The target is a DUF5666 domain-containing protein from Nitrospirota. Its binding site is built mainly from β-strands and the loops beside them, and the binder is a nanobody of 126 residues.

Target sequence: MVSRLLLLTCFLISTTASAQDGGRHVLGTVTAIDEKHIEVRTPKGAAVSVKLTKQARFKDKDNPRSTEPPAVGDRVIIEATKENKILIAREVHYSSAAKKALLAAP

Starting nanobody: QVQLQESGGGLVQAGGSLTLSCAVSGLTSSIIANGWFRQAPGKEREFVAAIFRILGLTYYTDSVKGRFTISRDNAKNTVFLQMNSLKPEDTAVYYCAAERKGDVFNPGNPGDYQYWGQGTQVTVSS

Modelled complex:
Amino acid sequence: MVSRLLLLTCFLISTTASAQDGGRHVLGTVTAIDEKHIEVRTPKGAAVSVKLTKQARFKDKDNPRSTEPPAVGDRVIIEATKENKILIAREVHYSSAAKKALLAAP
Amino acid sequence: QVQLQESGGGLVQAGGSLTLSCAVSGLTSSIIANGWFRQAPGKEREFVAAIFRILGLTYYTDSVKGRFTISRDNAKNTVFLQMNSLKPEDTAVYYCAAERKGDVFNPGNPGDYQYWGQGTQVTVSS
């Protein structure tokens, strides 16, 4: 009984890094963001809220050294985990330059 | 719909290289991600690599990191898998996959992809 319990604990640690259940990605456009949550409108039109913790990292494709969060209107890919039915962001990927490049309309 | 067709499979010696291509046609503007999966005889289909349409974010299974590179040419609607330093355990049928519009998506989960190619055989001899 003891040895099996230890194996289960090690198993949990080893599975968090893969692209399995812990590798969930939320796609959308930012509708709101503050210190605690980022809210997005998904491609299907749903509103999804993802919790931000101090461990969340922001990755701007156009400024890799920046730690700035995305703005409302930015398209994002959020790497998240799901704990107790709550989505928790690990990394939020966006492009600060994409908005400027795509606004030229014919 | 979306249609996928793999090419570029074949026989290669261990340590060699091979480039797989996946031609994507149909409603291609709605695709959010492309993936490569592989299936060896008697095994479940396993994740190899994925690329998101926006931002170009990529993911790899651990056993191929540093050896395989996924890329996408949006103008040609073609997804590539560059496979270097090939090993006999890379022998499998390789499948291209695509997903349209998803609210929550796990690139490593084959059940999250709606569209699949027919597969191309890669055989790595020792």
């Amino acid at each position: 009984m003891v040895s099996r319990l230890l194996l289960l604990t090690c198993f949990l640690i080893s599975t968090t890094a893969s692209a399995q259940d812990g590798g969930r990605h939320v796609l959308g456009t930012v509708t709101a963001i503050d210190e605690k949550h980022i809210e997005v409108r998904t491609p299907k039109g749903a509103a999804v809220s993802v919790k931000l913790t101090k461990q969340a990292r922001f990755k701007d494709k156009d400024n890799p050294r920046s730690t700035e969060p995305p703005a409302v209107g930015d398209r994002v890919i959020i790497e998240a985990t799901k704990e107790n039915k709550i989505l928790i962001a690990r990394e939020v990927h966006y492009s600060s330059a994409a908005k400027k490049a795509l606004l030229a309309a014919p | 719909q979306v249609q996928l067709q793999e090419s570029g499979g074949g026989l290669v010696q261990a340590g060699g290289s091979l480039t797989l291509s996946c031609a994507v046609s149909g409603l291609t503007s709605s695709i959010i991600a492309n993936g490569w999966f592989r299936q060896a005889p008697g095994k479940e289909r396993e994740f190899v690599a994925a690329i998101f349409r926006i931002l170009g974010l990529t993911y790899y299974t651990d056993s191929v990191k540093g050896r395989f590179t996924i890329s996408r040419d949006n103008a040609k609607n073609t997804v590539f898998l560059q496979m270097n330093s090939l090993k006999p355990e890379d022998t499998a049928v390789y499948y291209c996959a695509a997903e349209r519009k998803g609210d929550v998506f796990n690139p490593g989960n084959p059940g999250d992809y709606q569209y699949w190619g027919q597969g191309t055989q890669v055989t790595v001899s020792s």

All structures and effects on binding described here are computed, not measured. Residues are numbered sequentially along each chain, rather than by an antibody scheme.

In the starting complex, the nanobody's CDR2 lies against a largely hydrophobic patch around target I77 and H93. CDR3 forms backbone hydrogen bonds with the strand bearing target H25 and L27, and reaches the target loop at P43 and K44. Edits are always in the nanobody. Each variant is built on and compared with the reference, the best design so far, which is initially the starting sequence.

The first variant is I54F, in CDR2, where the isoleucine rests on target R75 and I77. The edit is predicted to be beneficial. Phenylalanine keeps both contacts and adds target V76, while the neighboring binder L55 exchanges target I77 for K61. The broader ring probably covers more of the strand's surface. This variant becomes the reference.

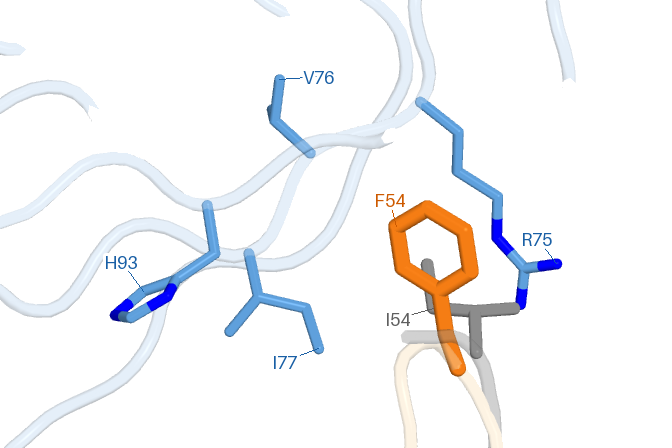
I54F with target R75, V76, I77 and H93, showing the old side chain in gray, the new one in orange and target residues in blue. Only one of the repeated predictions is pictured each time, with dashes for its possible hydrogen bonds; only those that persist from model to model count as bonds in the text.

F54I+L55S+G108S reverses that edit and changes two more positions. Binder L55 lies against target K61, H93, Y94 and S95, with a backbone hydrogen bond to K61, whereas G108 in CDR3 only grazes target D21. Predicted affinity is much lower, and the model cannot place the nanobody with confidence. Shrinking two adjacent hydrophobic side chains plausibly undermines CDR2, although the three effects cannot be separated.

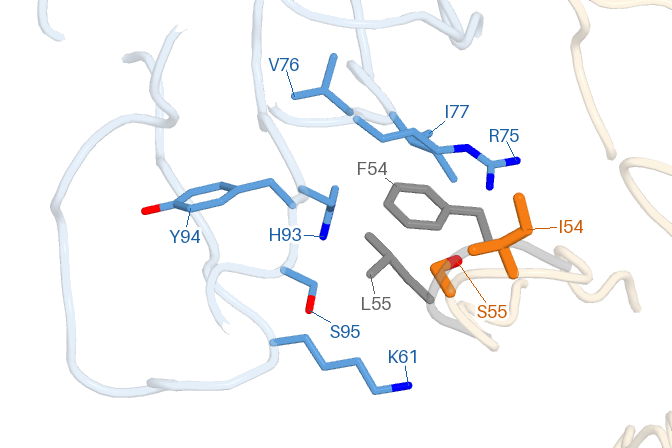
L55S and F54I, overlaid on the reference pose, with target K61, R75 to I77 and H93 to S95.

In I32E+L57I+Y59D, the CDR1 residue being replaced touches target L27, and the CDR2 leucine touches target I77 and H93. The tyrosine, also in CDR2, lies on target G22 and H25 and hydrogen-bonds to the histidine. The modelled interface deteriorates. Binder E32 and I57 retain their predecessors' partners, but D59 scarcely reaches H25. Losing the tyrosine is a likely cost, and placing a carboxylate against a leucine may be another.

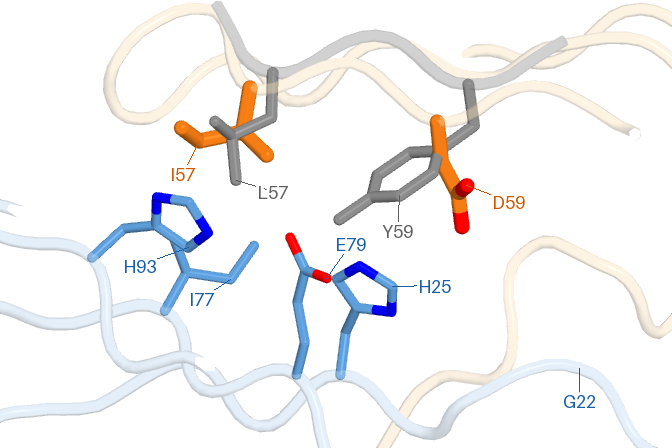
Y59D and L57I with target G22, H25, I77, E79 and H93.

P107H replaces a CDR3 proline that sits against target H25. It is predicted to be neutral. The new histidine hydrogen-bonds to H25 and forms a backbone hydrogen bond with target G23, but binder Y59 loses its own bond to H25 and its contact with target G22. Gains and losses appear to cancel, and the proline stays.

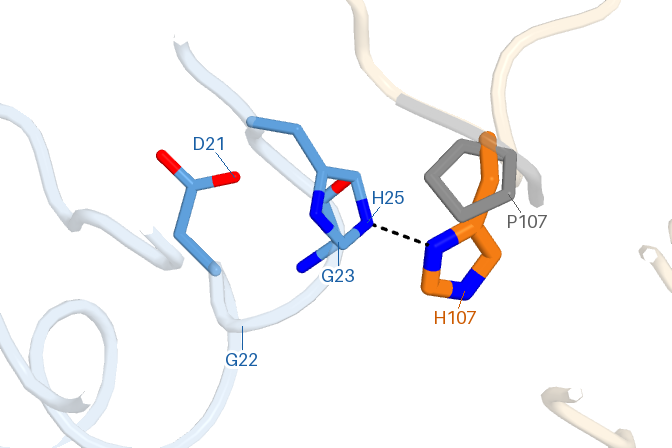
P107H with target D21, G22, G23 and H25.

G56M adds a side chain in CDR2, where the glycine just brushes target K61. Predicted affinity is essentially unchanged. The methionine finds no consistent partner on the target, so its hydrophobic surface presumably goes unused. The edit is not carried forward.

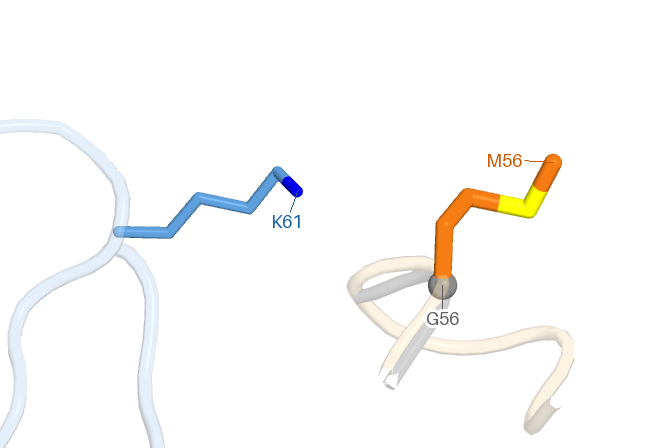
G56M with target K61.

F52Y adds a hydroxyl to a CDR2 ring that contacts target H25, L27 and I77. The modelled interface improves. Tyrosine preserves all three contacts and hydrogen-bonds to H25. Binder Y59 gives up its bond to that histidine and its contact with target G22, and now lies against target E79. The likely advantage is that one residue supplies both aromatic packing and a polar partner for H25. The reference now carries I54F+F52Y.

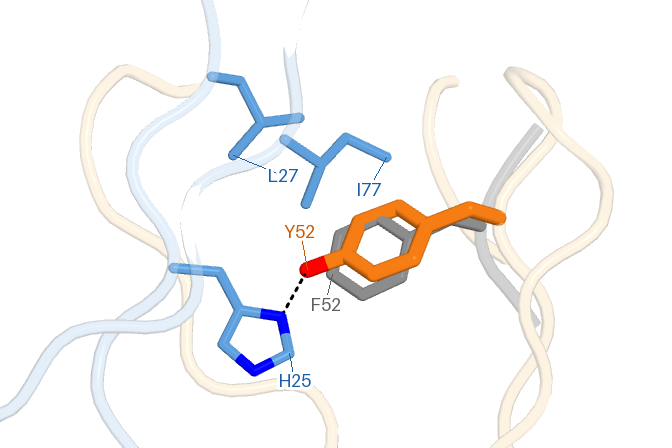
F52Y with target H25, L27 and I77.

F54Q puts a polar side chain in place of the ring covering target R75, V76 and I77. This edit is predicted to be deleterious. Glutamine hydrogen-bonds to R75 and to the backbone of V76, yet no longer packs against V76. Polar groups must shed water to form such bonds, so the net gain is probably too small to replace the ring's hydrophobic contact.

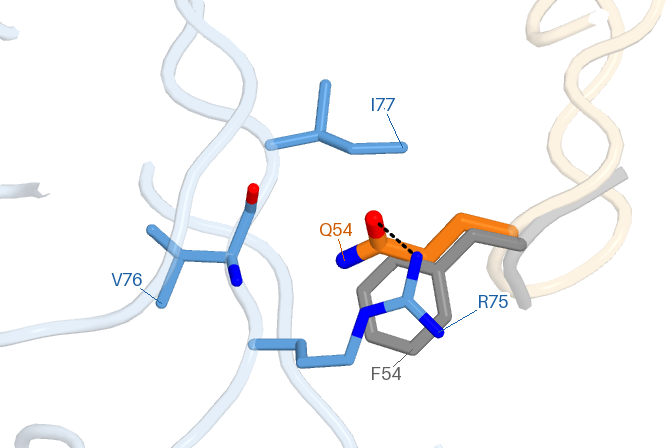
F54Q with target R75, V76 and I77.

I32L+G102F+V104T spans CDR1 and CDR3. In the reference, binder I32 contacts target L27, G102 lightly touches target L27 and P43, and V104 rests on target R24. Predicted affinity is higher. F102 now covers L27, L32 shifts to P43, and T104 hydrogen-bonds to R24. Binder D103 meanwhile loses its hydrogen bonds to the backbones of target L27 and K44, along with its packing on target T42. A ring over the leucine and a hydroxyl beside the arginine are both chemically sensible, but no single edit can be credited. All three enter the reference.

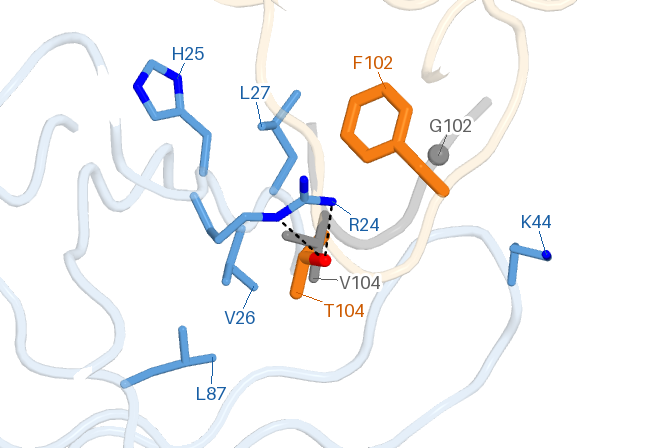
V104T and G102F with target R24 to L27, K44 and L87.

L57W+Y59S+K101H alters two CDR2 positions and one in CDR3. Binder L57 touches target I77 and H93, Y59 lies on target H25 and E79 with a hydrogen bond to E79, and K101 runs alongside target P43 and K44. The combination is predicted to be deleterious. Tryptophan extends to H25 and E79 and takes over the hydrogen bond, while S59 loses steady contact and H101 retains only K44. Binder F54 and L55 also rearrange, losing target V76 and K61 respectively. The larger ring seems not to compensate for the missing tyrosine and the disturbance around it.

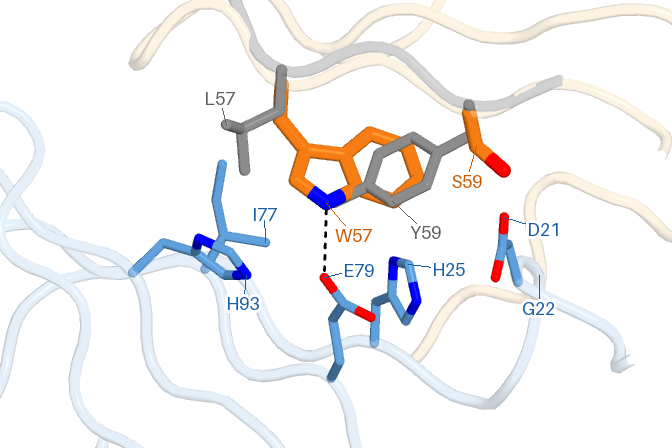
L57W and Y59S with target D21, G22, H25, I77, E79 and H93.

L57F changes only the leucine on target I77 and H93. The modelled interface deteriorates sharply. Phenylalanine keeps both partners and adds target K61, but binder L55 loses its packing on K61 and H93, and F54 moves from target V76 to L27. Similar shifts accompany tryptophan, suggesting that a ring at position 57 crowds its CDR2 neighbors. The contacts leave unclear why this variant fares worse than the tryptophan combination.

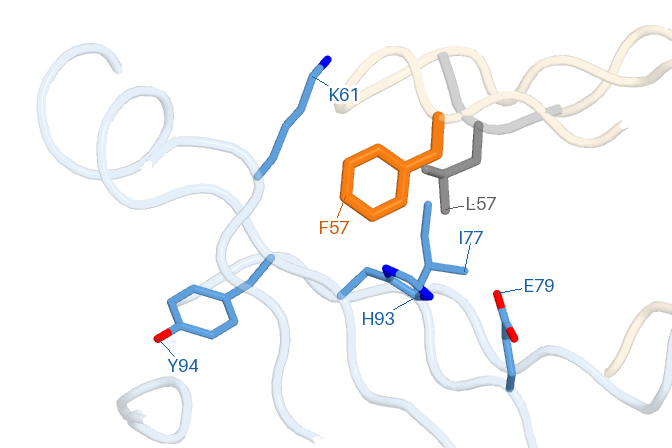
L57F with target K61, I77, E79, H93 and Y94.

Y52I+F102S+D103F replaces the tyrosine on target H25, L27 and I77, the phenylalanine on L27, and the aspartate that hydrogen-bonds to target T42 and lies against K44. Predicted affinity is far lower, and no reliable binding orientation emerges. Removing both rings around L27 together with a polar anchor could account for this, though their shares are unknown.

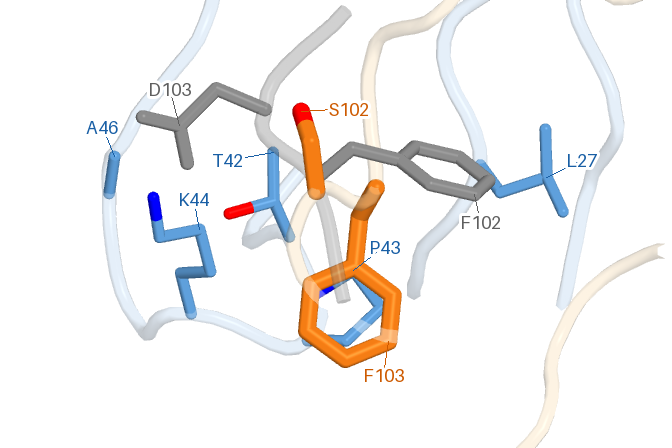
D103F and F102S, overlaid on the reference pose, with target L27, T42, P43, K44 and A46.

F54G+L55V+K101R edits the CDR2 pair that spans target R75 to I77, K61 and H93 to S95, along with the lysine beside target P43 and K44. It is predicted to be strongly deleterious. G54 makes no lasting contact, and V55 keeps the backbone hydrogen bond to K61 but packs only on I77. R101 retains K44 alone, and binder D103 loses its packing there. The lost hydrophobic coverage in CDR2 is the most plausible cause, as in the earlier variant that shrank both residues.

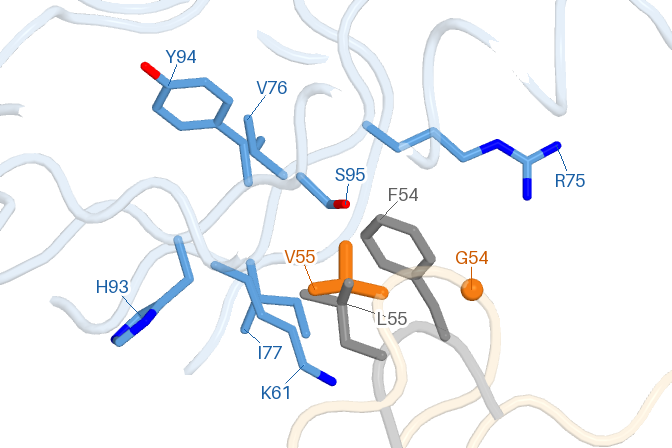
L55V and F54G with target K61, R75 to I77 and H93 to S95.

D112E lengthens a CDR3 aspartate that has no stable contact with the target. The predicted effect is neutral. Glutamate reaches target R24 and forms a salt bridge, but charge pairs at the edge of an interface compete with water and often contribute little. The reference keeps its aspartate.

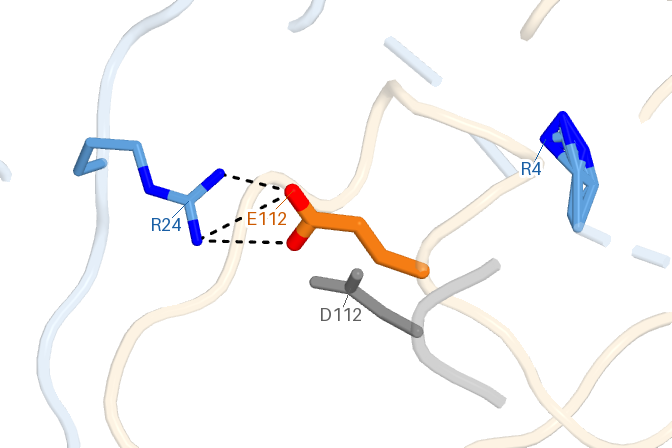
D112E with target R4 and R24.

F105Q changes a CDR3 residue whose backbone hydrogen-bonds to that of target H25. Predicted affinity is much lower. The backbone bond survives, so the contacts with the target do not explain the loss. One possibility is that the phenyl ring holds CDR3 in shape by packing within the nanobody.

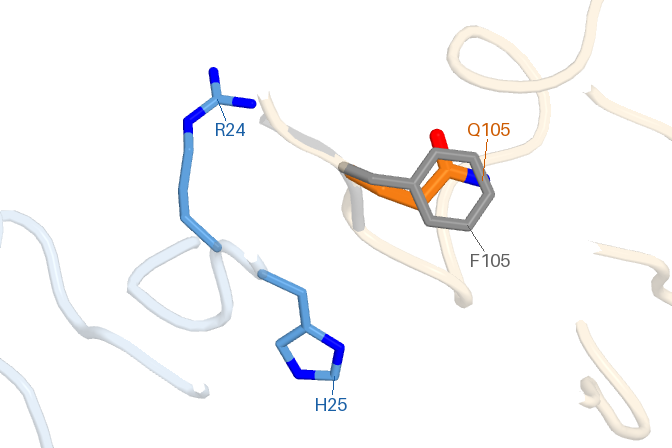
F105Q with target R24 and H25.

D103W replaces the aspartate that engages target T42 and K44, this time with no accompanying edits. The modelled interface deteriorates severely. Tryptophan loses both interactions and settles against target V48 instead. A small hydrogen-bond acceptor probably suits this polar loop better than a bulky ring, which also fits the earlier variant containing D103F.

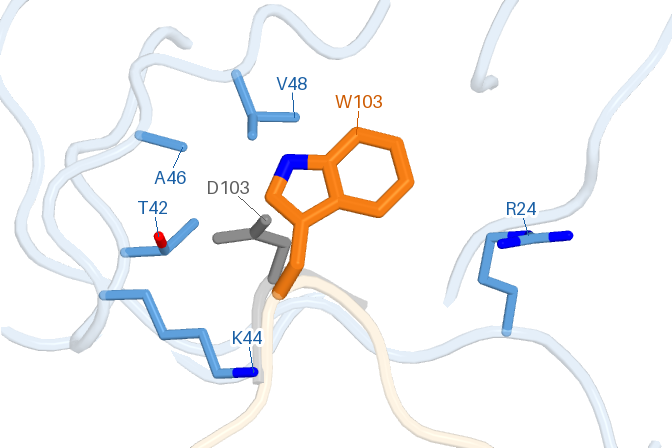
D103W with target R24, T42, K44, A46 and V48.

K101N shortens the side chain lying along target P43 and K44. The edit is predicted to be neutral, although the nanobody shifts on the target. Asparagine keeps only the K44 contact, which suggests that touching P43 from this position matters little. The edit is not retained.

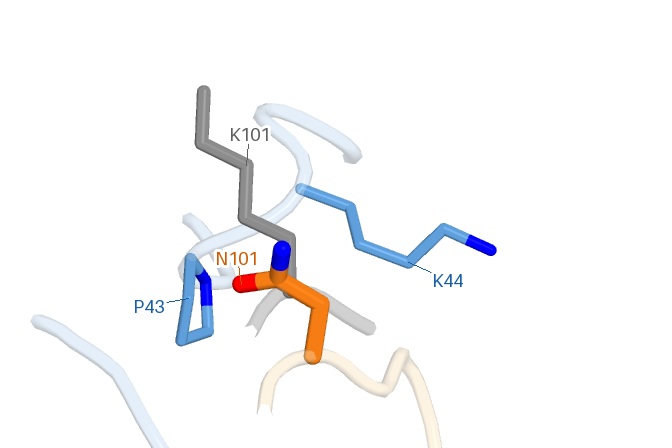
K101N with target P43 and K44.

The best design overall is the reference carrying I32L+F52Y+I54F+G102F+V104T. Its predicted affinity is far higher than that of the starting nanobody, and its interface is modelled with confidence.

Final nanobody: QVQLQESGGGLVQAGGSLTLSCAVSGLTSSILANGWFRQAPGKEREFVAAIYRFLGLTYYTDSVKGRFTISRDNAKNTVFLQMNSLKPEDTAVYYCAAERKFDTFNPGNPGDYQYWGQGTQVTVSS

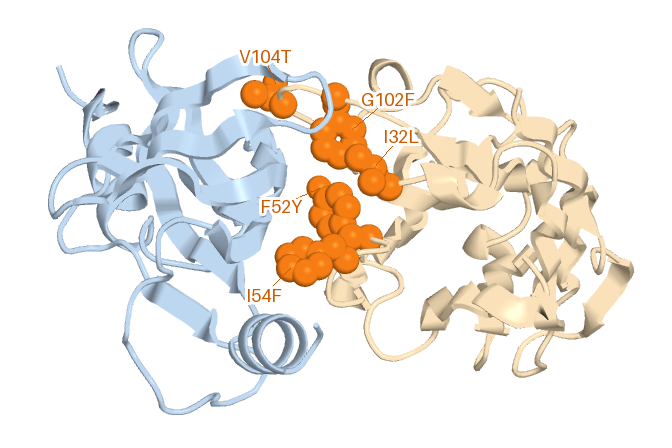
The final complex, with the target in pale blue, the nanobody in pale orange and the side chains that differ from the start as orange spheres.

For this target, the predictions favor a close-fitting hydrophobic CDR2. Binder position 54 does best with phenylalanine over target R75 to I77, and position 52 with tyrosine, which packs on target L27 and I77 while hydrogen-bonding to H25. Leucines at 55 and 57 cover the area around target H93. Tyrosine at 59, beside target H25 and E79, appears worth keeping, although it is replaced only in combinations.

In CDR3, the predictions favor aspartate at 103 against target T42 and K44, and phenylalanine at 105, where the backbone pairs with target H25. Phenylalanine at 102 over target L27, threonine at 104 beside R24 and leucine at CDR1 position 32 against P43 are supported as a set. Binder positions 56, 101, 107 and 112 each tolerate the single edit tried, without predicted gain. The changes to avoid are small or polar residues at 54 and 55, rings at 57 and 103, and loss of the ring at 105. An added hydrogen bond or salt bridge is not enough to raise predicted affinity, particularly when it comes at the expense of hydrophobic packing.